User: The target is a Staphylococcaceae NAD-dependent epimerase/dehydratase family protein: MNTSISHYAIQKFVGEQYLRIYSSLYGLPTVQLRFFNVYGPKQDPKSPYSGVLSIMKDRFDTDEKFIFNGDGLQTRDFVYVKDILKAISIVIESKEAIGKIYNVGSGKANTLLKVFEIFKNIYNKDIEFEFADERLGDVKHSLADISDLKGLGYTSEYDVVKGLSEYLDIENKIVQEVKK

The starting minibinder is: MSDDDEDEEEEELQAQAAWILRVLKDELSLIGFNLTEAEIFPEGVLHIPLSNASGKSLMVTFSIDPDSYDFYKN

In silico complex, binder last:
Amino acid sequence: MNTSISHYAIQKFVGEQYLRIYSSLYGLPTVQLRFFNVYGPKQDPKSPYSGVLSIMKDRFDTDEKFIFNGDGLQTRDFVYVKDILKAISIVIESKEAIGKIYNVGSGKANTLLKVFEIFKNIYNKDIEFEFADERLGDVKHSLADISDLKGLGYTSEYDVVKGLSEYLDIENKIVQEVKK
Amino acid sequence: MSDDDEDEEEEELQAQAAWILRVLKDELSLIGFNLTEAEIFPEGVLHIPLSNASGKSLMVTFSIDPDSYDFYKN
């Protein structure tokens, strides 16, 4: 009566009903985490697809042109994988979390152009780039509402600068070890 | 073309879920949880039953918001 129903609110309500069913069927307390754009080291090199950050890394490593699918002003909530682990650790210990769905993200949005600038600073160099058409169905802006997760005491440790710095440092060490 | 697009999105989500699961297997064992029976479902949904030596058990399910990603073809 006093609140508007939104697509998100309906999806969350329905999803939480399914968690109750799962809990009954498995005999286990159940919690769901909805991940936003997770990044980190050791992604499968044989995958036919890579996230934008992995492709940017490849282009900076090889000095090849990077191509934005769109105008680069699209925004994403990039969340570093170690903050995913932090969120899991919190919900595992929380009785309040049982039967609920939590968005997991940094809660901050960055344009892909801003992310590209961060790569330039980390690599201490520039590379060529161009803009191509958007992929069909791409969303312009994506940002996680992490207020429920914050209510459990969650705070992210990695902003995109710190997260990319660690991600790229680990990847470079992996490449050196494989070449041995 | 539309069949290839649907297969590409599913492959993208499967790859992301598989990577997340691989990372979680290593890290959750460090805090005492086993996840040997995890399964990946369509759209990259993960179901991970967790248990530890003290007898605590729970199910953690994961979903991936496809609108939050920009996937590129390798």

Model: All structures and binding effects here are computed, not measured.

User: The first candidate combines K56F and Y72H. Binder Lys56 hydrogen-bonds to target Ile92, while binder Tyr72 nestles against target Val52, Ile55 and Phe66. Would these replacements hurt binding?

Model: No, likely no real effect is predicted, so the starting design remains the incumbent. Phe56 meets target Pro29, Ile92 and Ile98, but His72 disengages and the binder repositions. A hydrophobic gain may offset a loss.

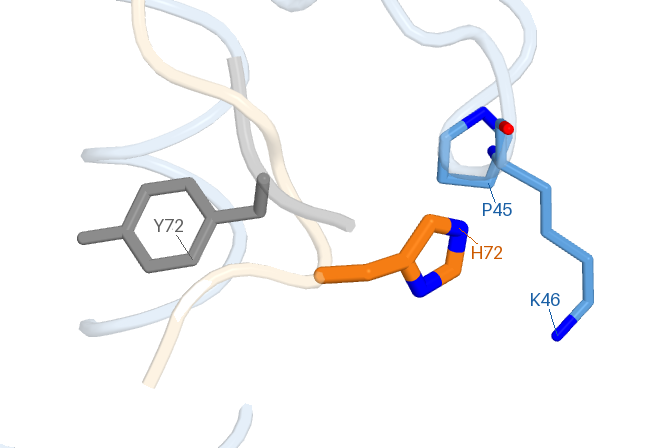
Y72H near target Pro45 and Lys46, with the old binder overlaid on the new pose, the old side chain gray, the new orange and the target blue. Only one of the repeated predictions is pictured each time, with dashes for its possible hydrogen bonds; the discussion ignores those that don't recur across predictions.

User: Binder Met59, on the third strand, touches target Tyr26, Leu28 and Thr30. Determine whether binding rises after M59R.

Model: No, it is predicted to fall. Arg59 keeps the backbone hydrogen bonds to target Pro29 and Val31 but loses Tyr26. This largely nonpolar patch probably suits methionine better than a charge.

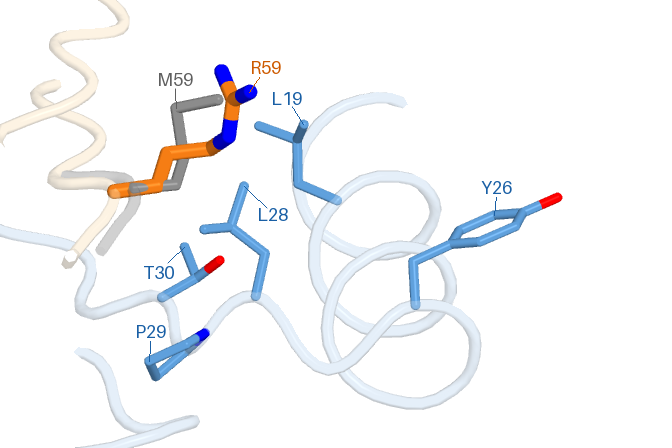
M59R beside target Tyr26, Leu28 and Thr30.

User: Binder Glu27, in the first helix, leans on target Leu85, and strand residue Leu58 on target Pro29 and Ile92. If built, would E27Q with L58F beat the incumbent?

Model: Probably not; they are predicted to be even. Gln27 retains its contact, while Phe58 only grazes its surroundings, so the larger ring seems to add little.

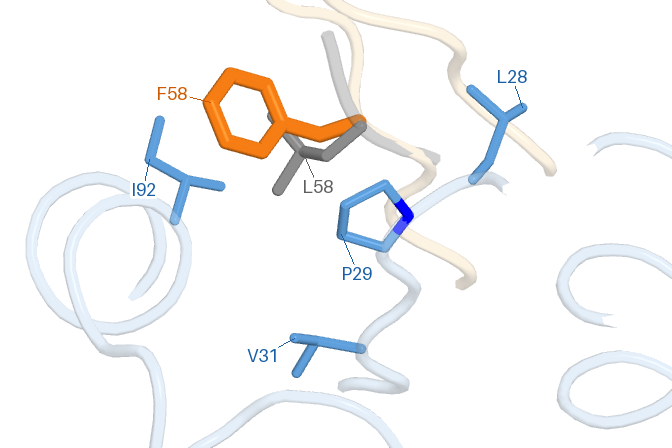
L58F among target Leu28, Pro29, Val31 and Ile92.

User: Binder strand residue Ser63 hydrogen-bonds to target Gln32 and the backbone of Leu33 and Phe35. With S63P, is binding tightened or loosened?

Model: Tightened, by the look of the prediction, making this the incumbent. Pro63, lacking an amide hydrogen, gives up the bond to target Leu33, but keeps the one to Phe35 and rests against Gln32 and Arg34. Binder Asn52 also reaches target Ile92 and Glu93. Added packing and a stiffer backbone may outweigh the lost bonds.

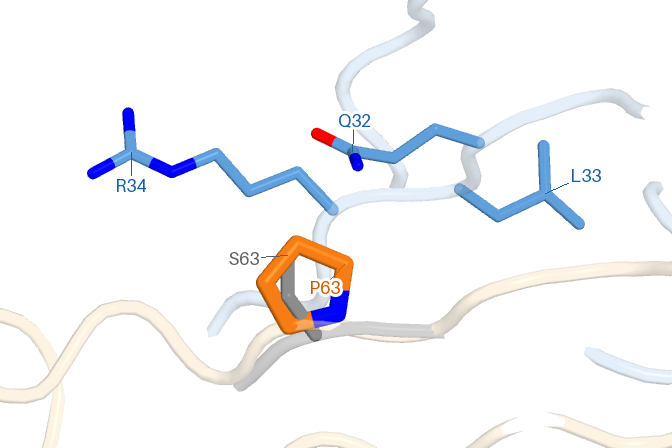
S63P alongside target Gln32, Leu33 and Arg34.

User: Binder loop residue Glu43 has no lasting contact with the target. Is binding worse or better with E43D?

Model: Much worse, as modelled. Asp43 brushes target Tyr22, and binder Pro63 loses its backbone bond to target Phe35. The local contacts do not explain so large a drop.

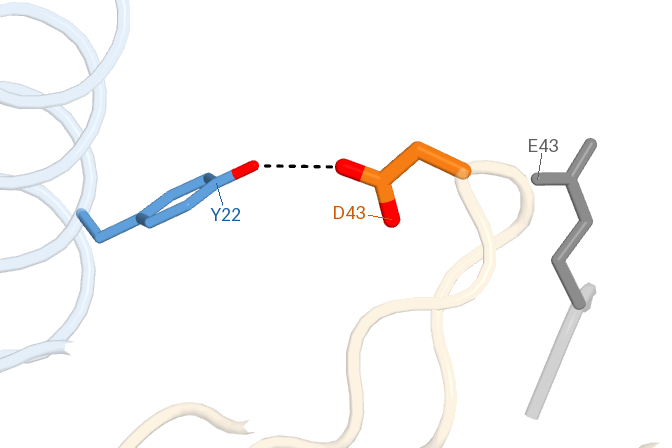
E43D near target Tyr22, with the old binder overlaid on the new pose.

User: Binder helix residue Ile20 contacts target Phe35 and Val38, while strand residue Ile64 skims that same phenylalanine. Would I20L with I64P hurt how the binder sticks?

Model: No, it is predicted to help, actually, and becomes the incumbent. Leu20 keeps both contacts, and binder Pro64 and Gln16 now settle against target Phe35. A closer fit around that ring may be responsible, though neither replacement is tested alone.

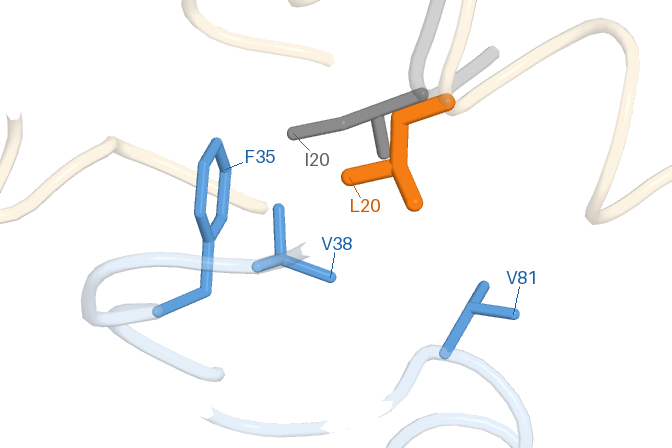
I20L beside target Phe35, Val38 and Val81.

User: Binder helix residue Glu12 touches target Tyr49 and forms a salt bridge with Arg135; binder loop residue Pro66 grazes target Arg34. Determine whether binding rises after E12A with P66V.

Model: No, predicted binding stays flat, and the incumbent stands. Ala12 keeps target Tyr49 without the salt bridge, while Val66 meets target Phe36 and bonds to Phe35's backbone. Gains and losses may cancel.

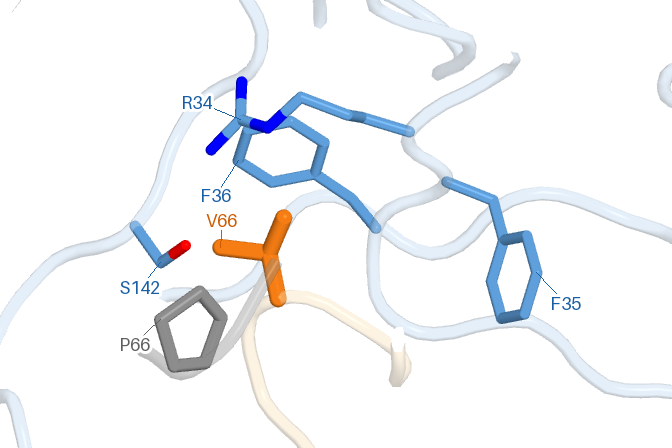
P66V near target Arg34, Phe35 and Phe36.

User: Binder Ser51, on the second strand, brushes target Ile92, and Met59 covers the target's Tyr26 and Leu28. Would a candidate with S51R and M59R beat the incumbent?

Model: Probably not; it is predicted to fall far short. Arg51 finds no stable partner, and Arg59 loses both of those nonpolar neighbors. Weaker packing probably contributes, as binder Phe33 also leaves target Ile88.

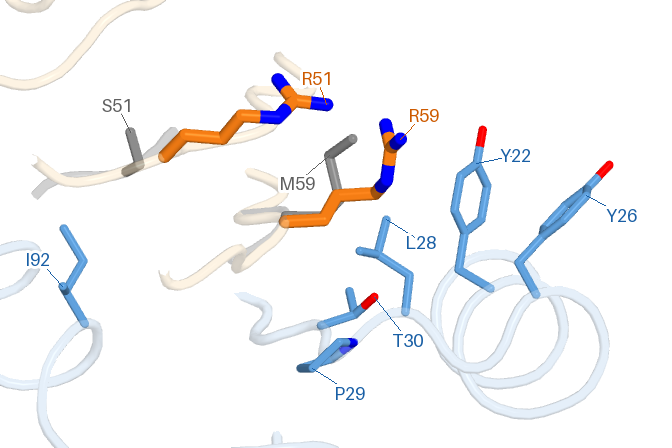
S51R and M59R with target Tyr26, Leu28, Thr30 and Ile92.

User: Binder Ser57 skims target Leu28 and Pro29, while Met59 pairs with the target backbone at Pro29 and Val31. With S57R and M59R, is binding tightened or loosened?

Model: Greatly loosened, going by the prediction. Arg57 takes over those backbone bonds, and Arg59 moves to target Val31 and Leu33. The strand appears to slip by two residues, probably disturbing the helix, which loses contacts too.

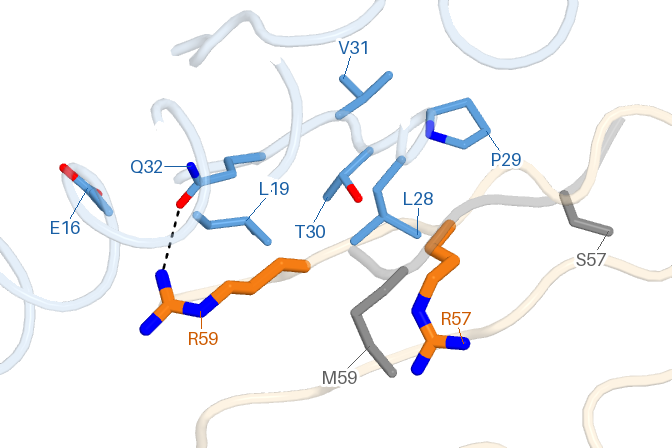
S57R and M59R along target Leu28 to Gln32, with the old binder overlaid on the new pose.

User: Binder Pro64 rests on target Phe35, and Tyr72, on the binder's fourth strand, against target Val52, Ile55 and Phe66. Is binding worse or better with P64H and Y72L?

Model: Worse, as computed. Neither new residue holds onto the target, and the binder sits differently. Losing both footholds is the likely cause, but their shares cannot be separated.

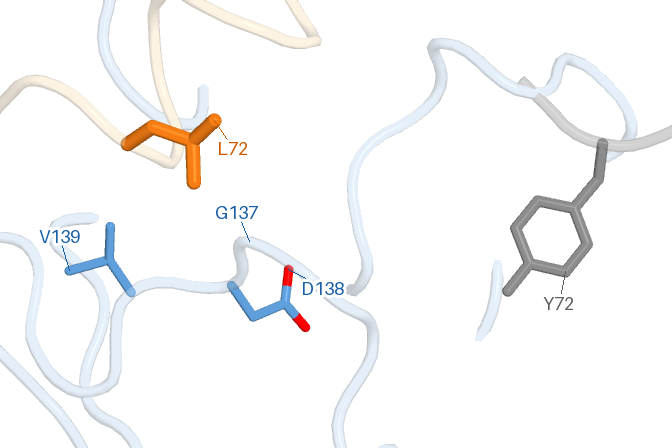
Y72L near target Gly137, Asp138 and Val139, with the old binder overlaid on the new pose.

User: In the binder helix, Glu12 contacts target Tyr49 and Arg135, while Trp19 lies across target Val38, Tyr39, Gly40 and Gln43 and hydrogen-bonds to Pro41's backbone. Would E12Y with W19A hurt binding?

Model: Yes, it is predicted to hurt. Tyr12 keeps target Tyr49 but not the salt bridge, and Ala19 loses hold altogether. A methyl group presumably cannot replace tryptophan's broad ring and hydrogen-bond donor.

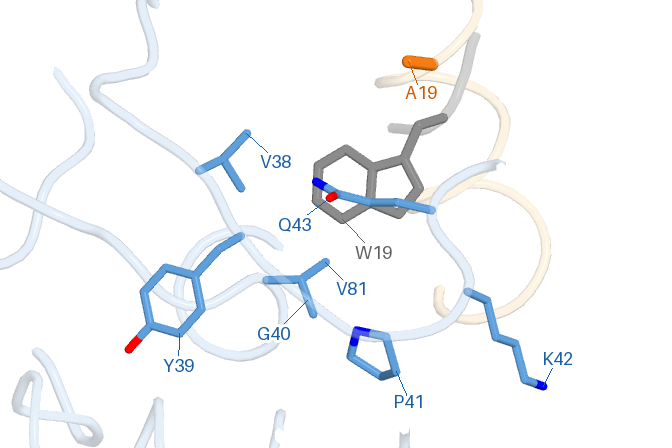
W19A facing target Val38 to Gln43 and Val81.

User: Binder loop residue Ser68 touches target Phe36 and bonds through its backbone to Asn37. Determine whether binding rises after S68A together with W19A, which again removes the ring spanning target Val38 to Gln43.

Model: No, computed binding falls. Ala19 only grazes target Ser47, and Ala68 detaches. Both candidates lacking Trp19 do worse, suggesting it is an anchor, although neither isolates it.

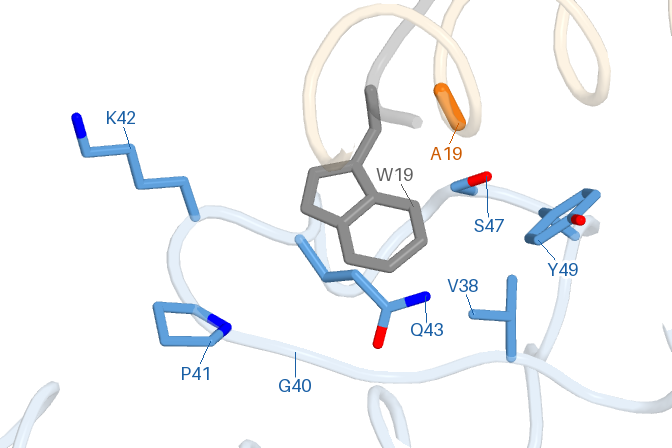
W19A near target Val38, Gln43, Ser47 and Tyr49.

User: Binder Met59 still contacts target Tyr26, Leu28 and Thr30. Assuming M59R alone were built into this incumbent, would it bind better?

Model: Probably not; it is expected to fall short. Arg59 shifts to target Leu19 and Gln32, pairing with the backbone of Val31 and Leu33. This replacement alone thus moves the strand, perhaps because arginine fits the original patch poorly.

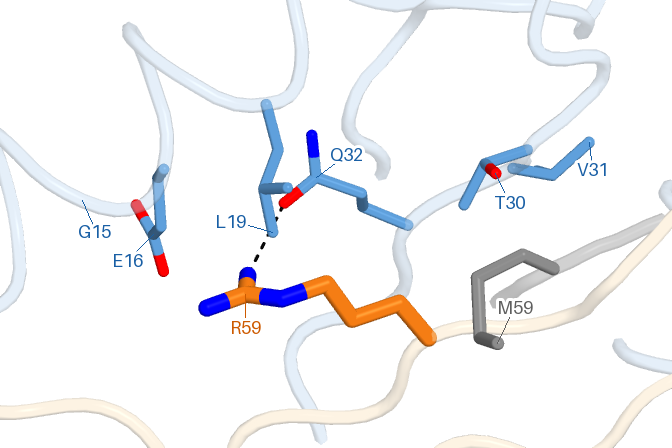
M59R near target Leu19, Val31 and Gln32, with the old binder overlaid on the new pose.

User: Binder helix residue Ala15 brushes target Tyr49, and Tyr72 occupies the target patch around Val52 and Ile55. With A15V and Y72E, is binding tightened or loosened?

Model: Loosened, according to the prediction. Val15 scarcely reaches target Asp44, Glu72 disengages and the binder moves. A carboxylate probably suits that hydrophobic patch badly, though Val15 may contribute.

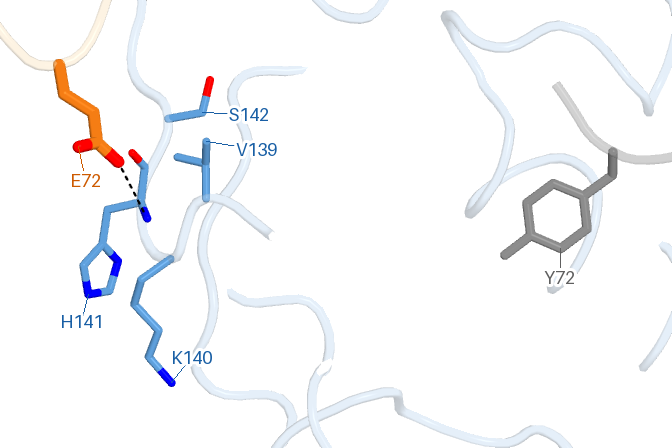
Y72E near target Val139 to Ser142, with the old binder overlaid on the new pose.

User: Binder Glu12 meets target Tyr49 and Arg135; binder Pro63 meets target Gln32, Arg34 and Phe35. Is binding worse or better with E12Y and P63E?

Model: Better, as predicted, so this becomes the incumbent. Tyr12 trades the salt bridge for contact across target Tyr49, Ser50 and Gly51. Glu63 touches target Gln32, and its amide hydrogen restores the backbone bond to Leu33. Broader packing, fuller strand pairing or both could explain the gain.

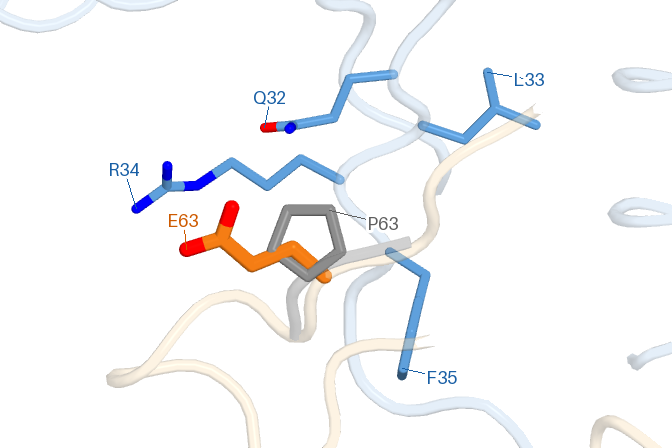
P63E alongside target Gln32 to Phe35.

User: Binder Phe71 touches target Tyr49 and bonds through its backbone to Arg135. The binder's terminal Asn74 hydrogen-bonds to target Pro45, Ser47, Pro48 and Ser50. Would F71V with N74Q hurt binding?

Model: No, no real effect is expected, and the incumbent stays. Val71 preserves both interactions, suggesting the ring is dispensable. Gln74 loses the bonds to target Pro45 and Ser47 but reaches Ile55, plausibly an even trade.

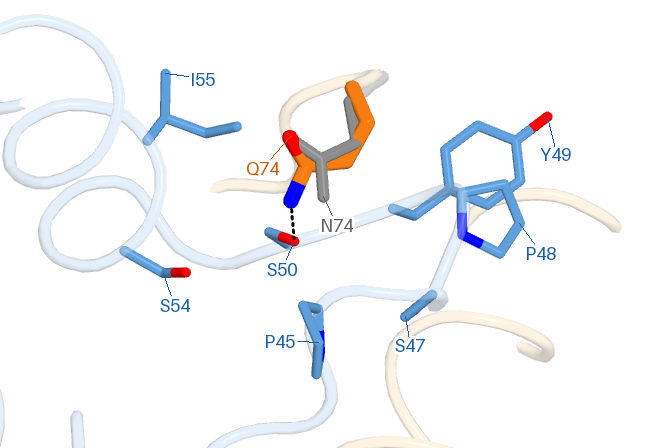
N74Q among target Pro45, Ser47, Pro48, Ser50 and Ile55.

User: Which design is best overall?

Model: The incumbent, carrying E12Y, I20L, S63E and I64P, is predicted to bind far better than the start, with a confidently modelled interface: MSDDDEDEEEEYLQAQAAWLLRVLKDELSLIGFNLTEAEIFPEGVLHIPLSNASGKSLMVTFEPDPDSYDFYKN

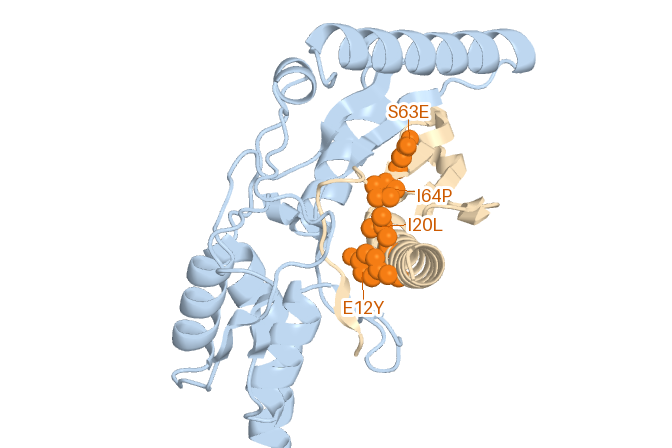
The final complex, with the target pale blue, the binder pale orange and side chains that differ from the start as orange spheres.

User: What does this target want from a binder?

Model: The predictions favor a binder strand paired in register with target Pro29 to Phe35, with nonpolar Met59 beside target Leu28. At binder position 63, proline beats serine, and glutamate does better still when accompanied by Tyr12, which covers the target's Tyr49 region. Binder Leu20 and Pro64 together supply nonpolar contact with target Phe35.

They also favor keeping the binder's large aromatics: Trp19 across target Val38 to Gln43 and, less certainly, Tyr72 against target Val52 and Ile55, since histidine there breaks even alongside K56F. Binder Leu24, Leu28 and Phe33 cover the target's hydrophobic Leu85, Ile88 and Ile92, though no candidate varies them.

On the binder, the predictions argue against arginine at 59, aspartate at 43 and, within the pairs tried, alanine at 19 or leucine or glutamate at 72.